# Mutational analysis of a nanobody designed against SepF

The starting design is a nanobody (VHH) that sits mainly on the β-strands of the cell division inhibitor SepF from Actinomadura.

Target sequence: MVKSLRPQNYNEVLYVGHFFRKGVPVLMDLTDLTDGDAKRLVDFATGLVFGRGGALDRVDRKLFLLQP

Starting design: EVQLLESGGGLVQPGGSLRLSCAASGFTLRDSNMSWVRQAPGKGPEWVSGIIRGSGYWYYADSVKGRFTISRDNSKNTLYLQMNSLRAEDTAVYYCAKTQNYGYGPPYAYRGQGTLVTVSS

Backbone model:
């Protein structure tokens, strides 16, 4: 099952990381954010998955799949 | 060389069904995250559904949940989209797409020529 979340800030992206650490793929929906804010959150999320061998794929302009 | 060839589109009445196929060559579908993307006349691309490499977990845009089913046949290296309860707003050219590495690369960099689905009353 893929969890869909709409984080609006860095603290909420940490919450995305919680599901990621449990092995749950997460669709991170940033469509409500400006391009700049979305980029900052994606950069942060990339750091969260880096050390665990996961991936972060862009599936649409502001939709990102975090994969353990 | 990566190649994707979509087929199965056509004209269908509202409420009808179609099954789209995407034959892949140059890579193994099971090893890639794959998506269906559609583009309606005069609009930008819209992501429809995806399937995760290896595991095969699937996920959908809210607009198609419960009506569309993505699947993969690894022995034929072919991706499918079963479309049921079709509506006029589903009219579009449908593309299958191989997602690339993580990051800000353009989405849909590897896609086929598309297959036209027309839903008319």
């Amino acid at each position: 099952m893929v969890k869909s979340l709409r984080p609006q800030n860095y603290n909420e992206v940490l919450y995305v990381g919680h599901f990621f650490r449990k092995g749950v793929p997460v669709l991170m929906d940033l469509t409500d954010l400006t391009d700049g804010d979305a980029k900052r959150l994606v950069d942060f999320a990339t750091g969260l998955v880096f050390g665990r061998g996961g991936a972060l794929d862009r599936v649409d302009r502001k939709l990102f799949l975090l994969q353990p | 060389e990566v190649q994707l060839l979509e087929s199965g589109g056509g004209l269908v009445q509202p409420g009808g069904s179609l099954r789209l196929s995407c034959a892949a060559s140059g890579f193994t579908l099971r090893d890639s995250n794959m998506s269906w993307v559609r583009q309606a006349p005069g609009k930008g691309p819209e992501w429809v559904s995806g399937i995760i490499r290896g595991s095969g977990y699937w996920y959908y845009a809210d607009s198609v949940k419960g009506r569309f089913t993505i699947s993969r046949d690894n022995s034929k290296n072919t991706l499918y989209l079963q479309m049921n309860s079709l509506r006029a707003e589903d009219t579009a050219v449908y593309y299958c797409a191989k997602t690339q590495n993580y990051g800000y690369g353009p989405p849909y960099a590897y896609r086929g020529q598309g297959t036209l689905v027309t839903v008319s009353s």

Each chain is numbered sequentially, without an antibody numbering scheme. The binder's CDR2 covers target Val2, Pro25, Leu27 and Leu65, while CDR3 runs along the target strand from Leu56 to Asp60. CDR1 and framework Trp47 add further contacts. All structures and binding changes are computational predictions, not laboratory measurements. Each variant is made from, and compared with, the best design so far, called the incumbent.

(1) The variant with arginine 53 to leucine and glycine 103 to isoleucine is predicted to bind less tightly than the incumbent. Originally, Arg53 in CDR2 rests against target Gln67, and Gly103 in CDR3 forms a backbone hydrogen bond with target Leu56. The variant cannot be placed reliably on SepF, and the effects of its two mutations cannot be separated.

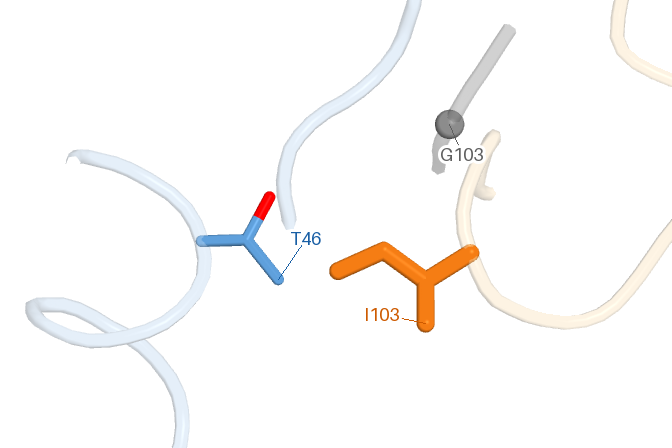
Glycine 103 (gray) to isoleucine (orange), overlaid on the incumbent's pose, with target Thr46 (blue). Each close-up shows one of several predicted models, with close polar atoms joined by dashes; only those that persist from model to model count as bonds in the text.

(2) Swapped into the incumbent, proline 107 to asparagine impairs predicted binding. This CDR3 proline lies against target Arg58 and Asp60, and a flexible, polar replacement may lose the ring's fit. The variant's position is too uncertain to show new contacts.

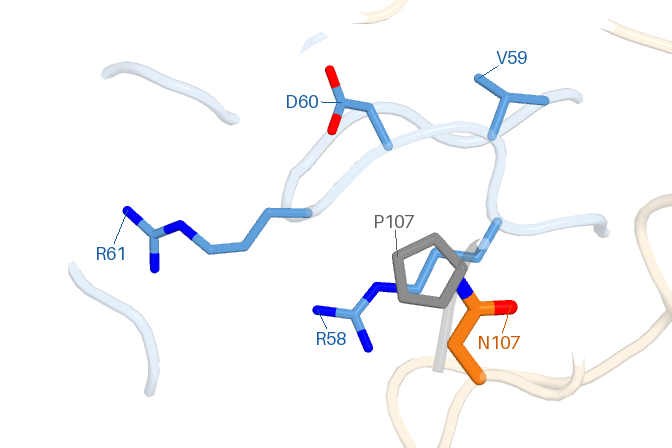
Proline 107 to asparagine, overlaid on the incumbent's pose, with target Arg58 through Arg61.

(3) Mutating asparagine 33 to threonine and tyrosine 102 to arginine likely leaves modelled binding neither tighter nor looser. In CDR1, Thr33 keeps the hydrogen bond to target Gln67 but loses the one to Asp57. Binder Thr99 bonds to that aspartate instead, perhaps compensating. Arg102, like the tyrosine, only grazes SepF. The starting design remains the incumbent.

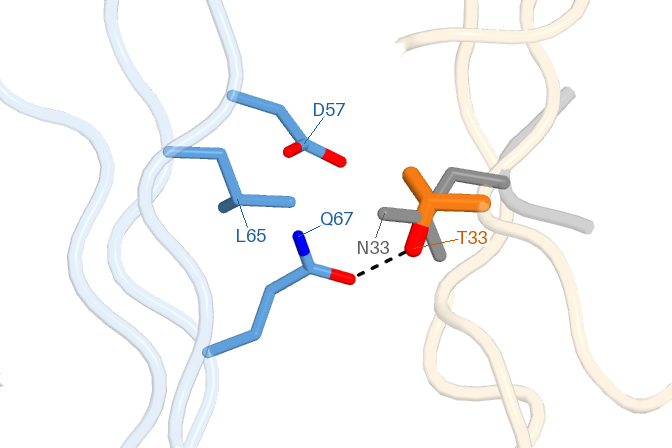
Asparagine 33 to threonine, with target Asp57, Leu65 and Gln67.

(4) The tyrosine 102 to glycine variant is expected to bind more tightly and becomes the incumbent. Where the tyrosine only brushes the target strand, the glycine backbone hydrogen-bonds with Leu56, Asp57 and Arg58. Binder Arg53 also gains a salt bridge to target Asp57. Removing the bulky ring probably lets CDR3 approach closely enough to pair with the strand.

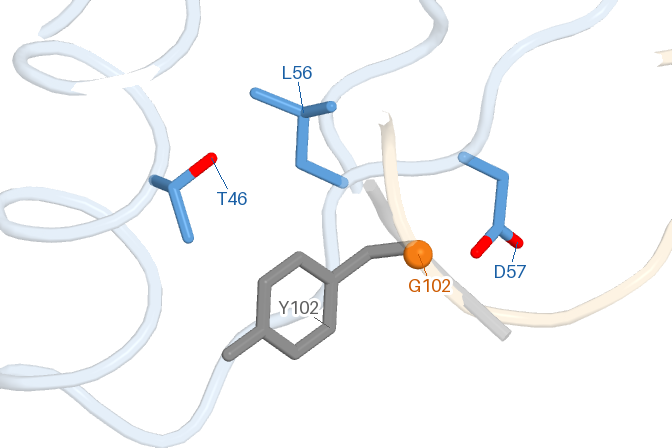
Tyrosine 102 to glycine, with target Thr46, Leu56 and Asp57.

(5) Introduced into the incumbent, glycine 103 to proline boosts predicted binding and is kept. The glycine makes only marginal contact in this background, whereas proline packs against target Leu56 and Phe64. Its ring plausibly suits this hydrophobic patch while stiffening the loop, although binder Tyr104 loses its contact with target Val42.

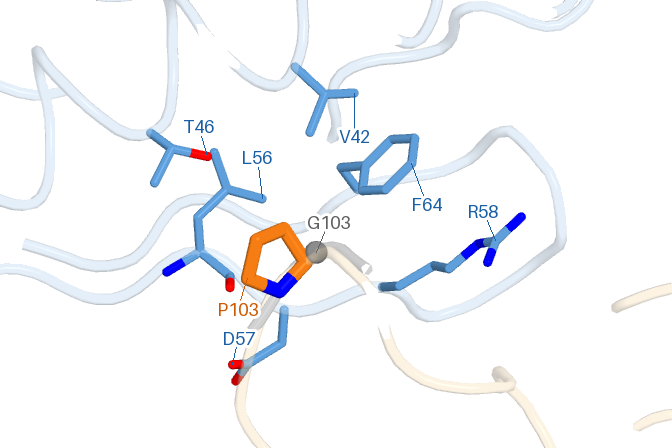
Glycine 103 to proline, with target Val42, Leu56 and Phe64.

(6) Glycine 102 to arginine is predicted to make the nanobody a looser binder. The backbone bond with target Arg58 survives, but the bond to target Asp57 is lost. As with tyrosine, a large side chain may hinder the loop's approach to the strand.

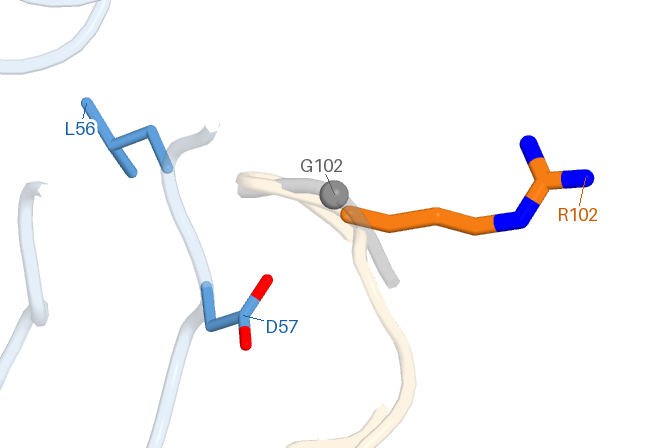
Glycine 102 to arginine, with target Leu56 and Asp57.

(7) The tryptophan 58 to threonine variant should, by prediction, bind more tightly, and it replaces the incumbent. Both residues at this CDR2 position scarcely reach target Val2, so the contacts do not explain the gain.

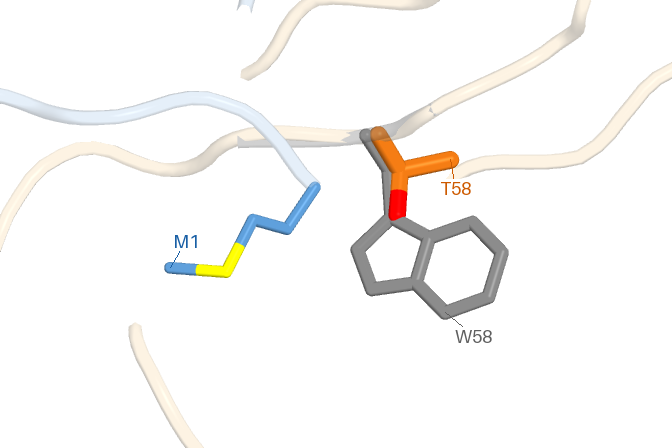
Tryptophan 58 to threonine, with target Met1.

(8) Swapped into the incumbent, proline 103 to glutamate severely impairs computed binding. Proline here contacts target Val42, Leu56 and Phe64, of which glutamate retains only Val42. Placing a charge against nonpolar side chains is probably costly, as is giving up the ring's rigidity.

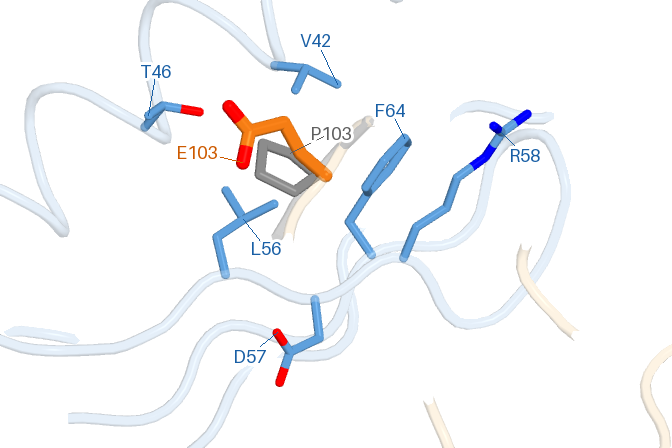
Proline 103 to glutamate, with target Val42, Leu56 and Phe64.

(9) Proline 107 to methionine is expected to make the nanobody a much looser binder. The proline lies across target Arg58, Val59 and Asp60, while the variant has no dependable bound arrangement. Hydrophobicity alone apparently cannot replace the compact ring.

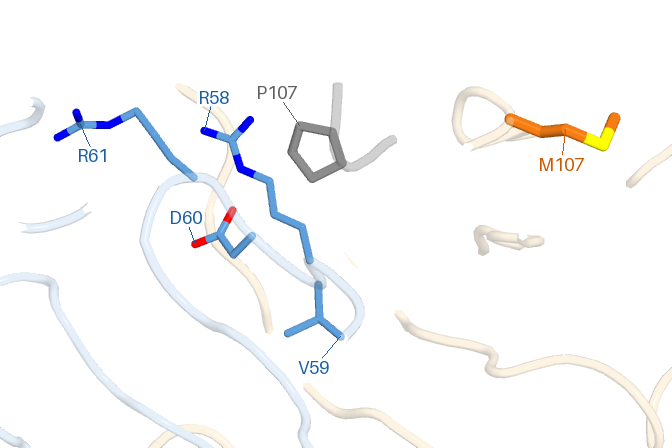
Proline 107 to methionine, overlaid on the incumbent's pose, with target Arg58 through Arg61.

(10) The variant with tyrosine 57 to phenylalanine and tyrosine 108 to phenylalanine is predicted to bind less tightly. Binder position 57 keeps its contact with target Met1. Phe108 rests on target Val59 and Asp60 but lacks the hydroxyl that bonds to Asp60. That loss may outweigh gains elsewhere, including a salt bridge from binder Asp62 to target Arg6, though neither mutation is tested alone.

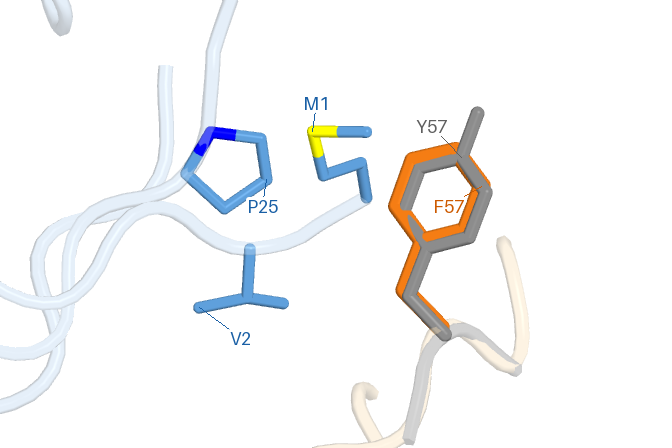
Tyrosine 57 to phenylalanine, with target Met1, Val2 and Pro25.

(11) Placed in the incumbent, tyrosine 57 to arginine weakens modelled binding. Arginine keeps the contact with target Met1 and adds Pro25, but binder Arg53 loses its hydrogen bond to target Gln67. The cost may come from that lost bond or from setting a charge on a largely nonpolar surface.

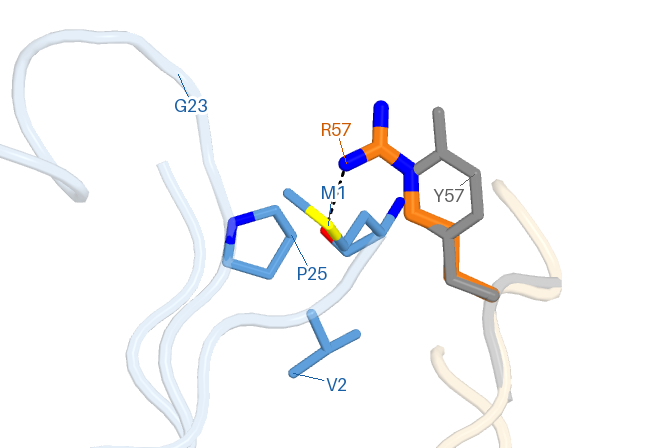
Tyrosine 57 to arginine, with target Met1, Val2, Gly23 and Pro25.

(12) Together, arginine 53 to glycine and tyrosine 59 to serine are predicted to give a far looser binder. In the incumbent, Arg53 forms a salt bridge with target Asp57 and a hydrogen bond with Gln67, while binder Tyr59 covers target Val2, Leu27 and Leu65. The small replacements presumably cannot supply these contacts, but no reliable complex emerges and each mutation's share is unknown.

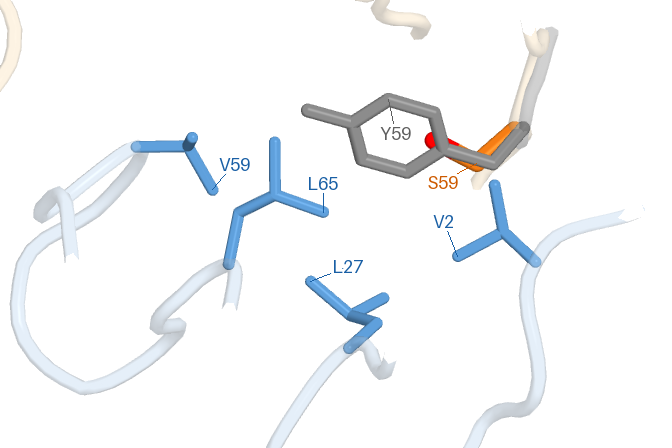
Tyrosine 59 to serine, overlaid on the incumbent's pose, with target Val2, Leu27, Val59 and Leu65.

(13) The glycine 102 to aspartate variant is expected to bind more tightly and becomes the incumbent. The residue trades its backbone bonds to target Asp57 and Arg58 for one with Leu56, and binder Thr99 now packs against and hydrogen-bonds to target Asp57. The new aspartate shows no salt bridge, so its short side chain may instead help by adjusting how the loop sits.

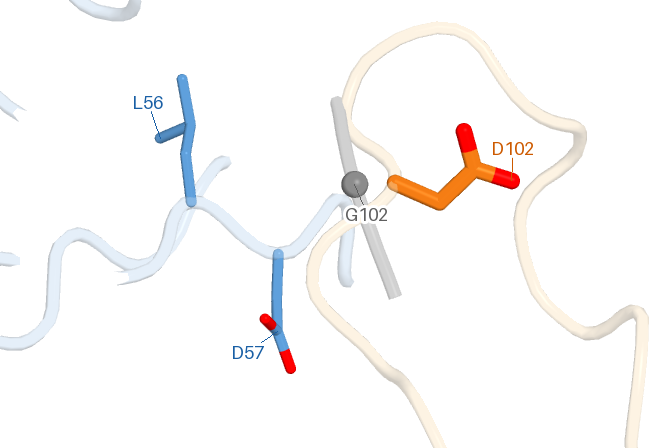
Glycine 102 to aspartate, with target Leu56 and Asp57.

(14) Introduced into the incumbent, threonine 99 to alanine impairs predicted binding. Threonine hydrogen-bonds to target Asp57 and lies against both it and Val59, whereas alanine only grazes Asp57. Binder Gln100 and Asn101 also lose contacts along the strand, suggesting that the threonine anchors this stretch of CDR3.

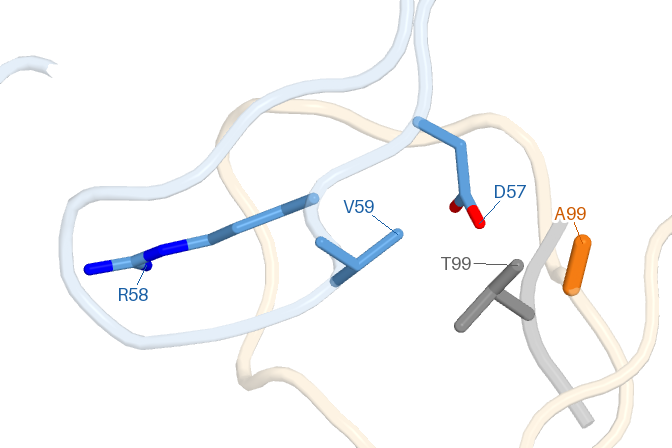
Threonine 99 to alanine, with target Asp57, Arg58 and Val59.

(15) Asparagine 33 to histidine with glycine 105 to alanine likely makes the modelled nanobody a tighter binder, and both mutations are kept. His33 gives up hydrogen bonds to target Asp57 and Gln67 but contacts Val59 as well as Leu65, and binder Arg53 regains its salt bridge to target Asp57. Ala105 loses the glycine's backbone bond to target Arg58. Broader packing and the salt bridge may explain the gain, which cannot be assigned to either mutation.

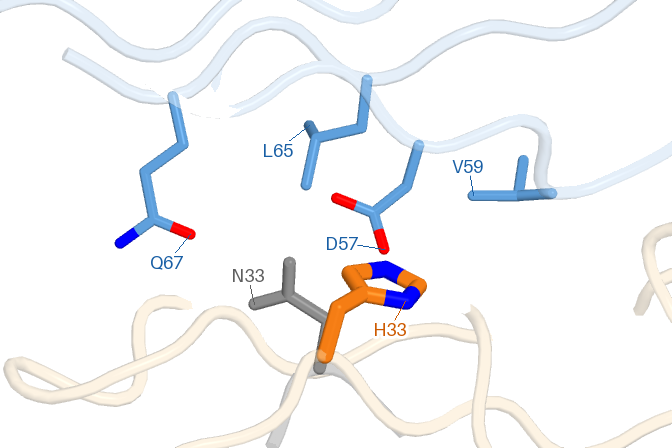
Asparagine 33 to histidine, with target Asp57, Val59, Leu65 and Gln67.

(16) The proline 107 to glutamine variant is predicted to bind far less tightly than the incumbent. Glutamine still touches target Arg58 and Asp60 but loses Val59. Taken with the asparagine and methionine variants, this suggests that proline's shape and backbone constraint matter here.

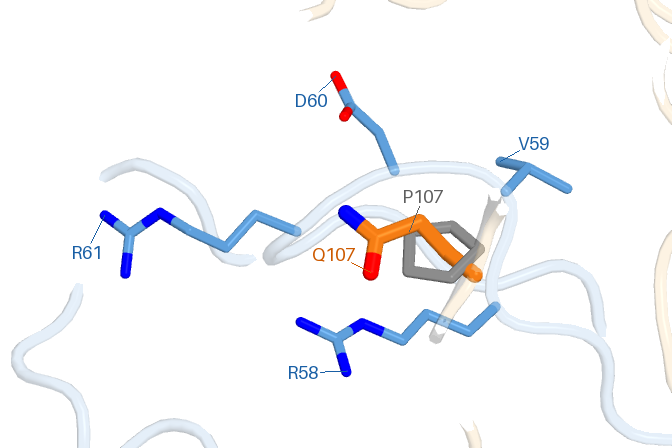
Proline 107 to glutamine, with target Arg58 through Arg61.

The best design overall is variant 15, which has a confidently modelled interface and is predicted to bind far better than the starting design. It differs from the start at His33, Thr58, Asp102, Pro103 and Ala105.

Final design: EVQLLESGGGLVQPGGSLRLSCAASGFTLRDSHMSWVRQAPGKGPEWVSGIIRGSGYTYYADSVKGRFTISRDNSKNTLYLQMNSLRAEDTAVYYCAKTQNDPYAPPYAYRGQGTLVTVSS

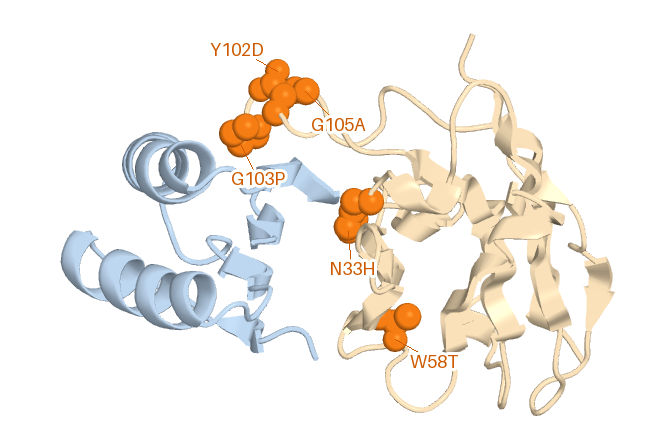
The final complex, with SepF in pale blue, the nanobody in pale orange and side chains that differ from the start as orange spheres.

The predictions favor a binder whose CDR3 closely follows the SepF strand from Ala55 to Asp60. Binder Thr99 supplies a hydroxyl for target Asp57, and binder residues 100 to 102 continue the hydrogen bonding along the strand. Position 102 does best with a small residue, aspartate ahead of glycine. Proline is favored at 103, against the target's hydrophobic Val42, Phe50, Leu56 and Phe64, and at 107, across target Arg58 to Asp60. Binder Tyr104 hydrogen-bonds to target Asp43 and Thr46, and binder Tyr108 to target Asp60.

Beside this loop, the favored design covers the target's nonpolar surface around Val59 and Leu65 with ring-bearing or hydrophobic side chains (His33, Trp47, Ile52 and Tyr59) and pairs its Arg53 with target Asp57. Support for these positions comes from contacts and paired mutations only. Threonine is preferred to tryptophan at binder position 58, for no evident structural reason. Within the binder, the predictions argue against bulky residues at 102, glutamate at 103, arginine at 57, alanine at 99, shrinking 53 and 59 together, removing the hydroxyls at both 57 and 108, and replacing Pro107.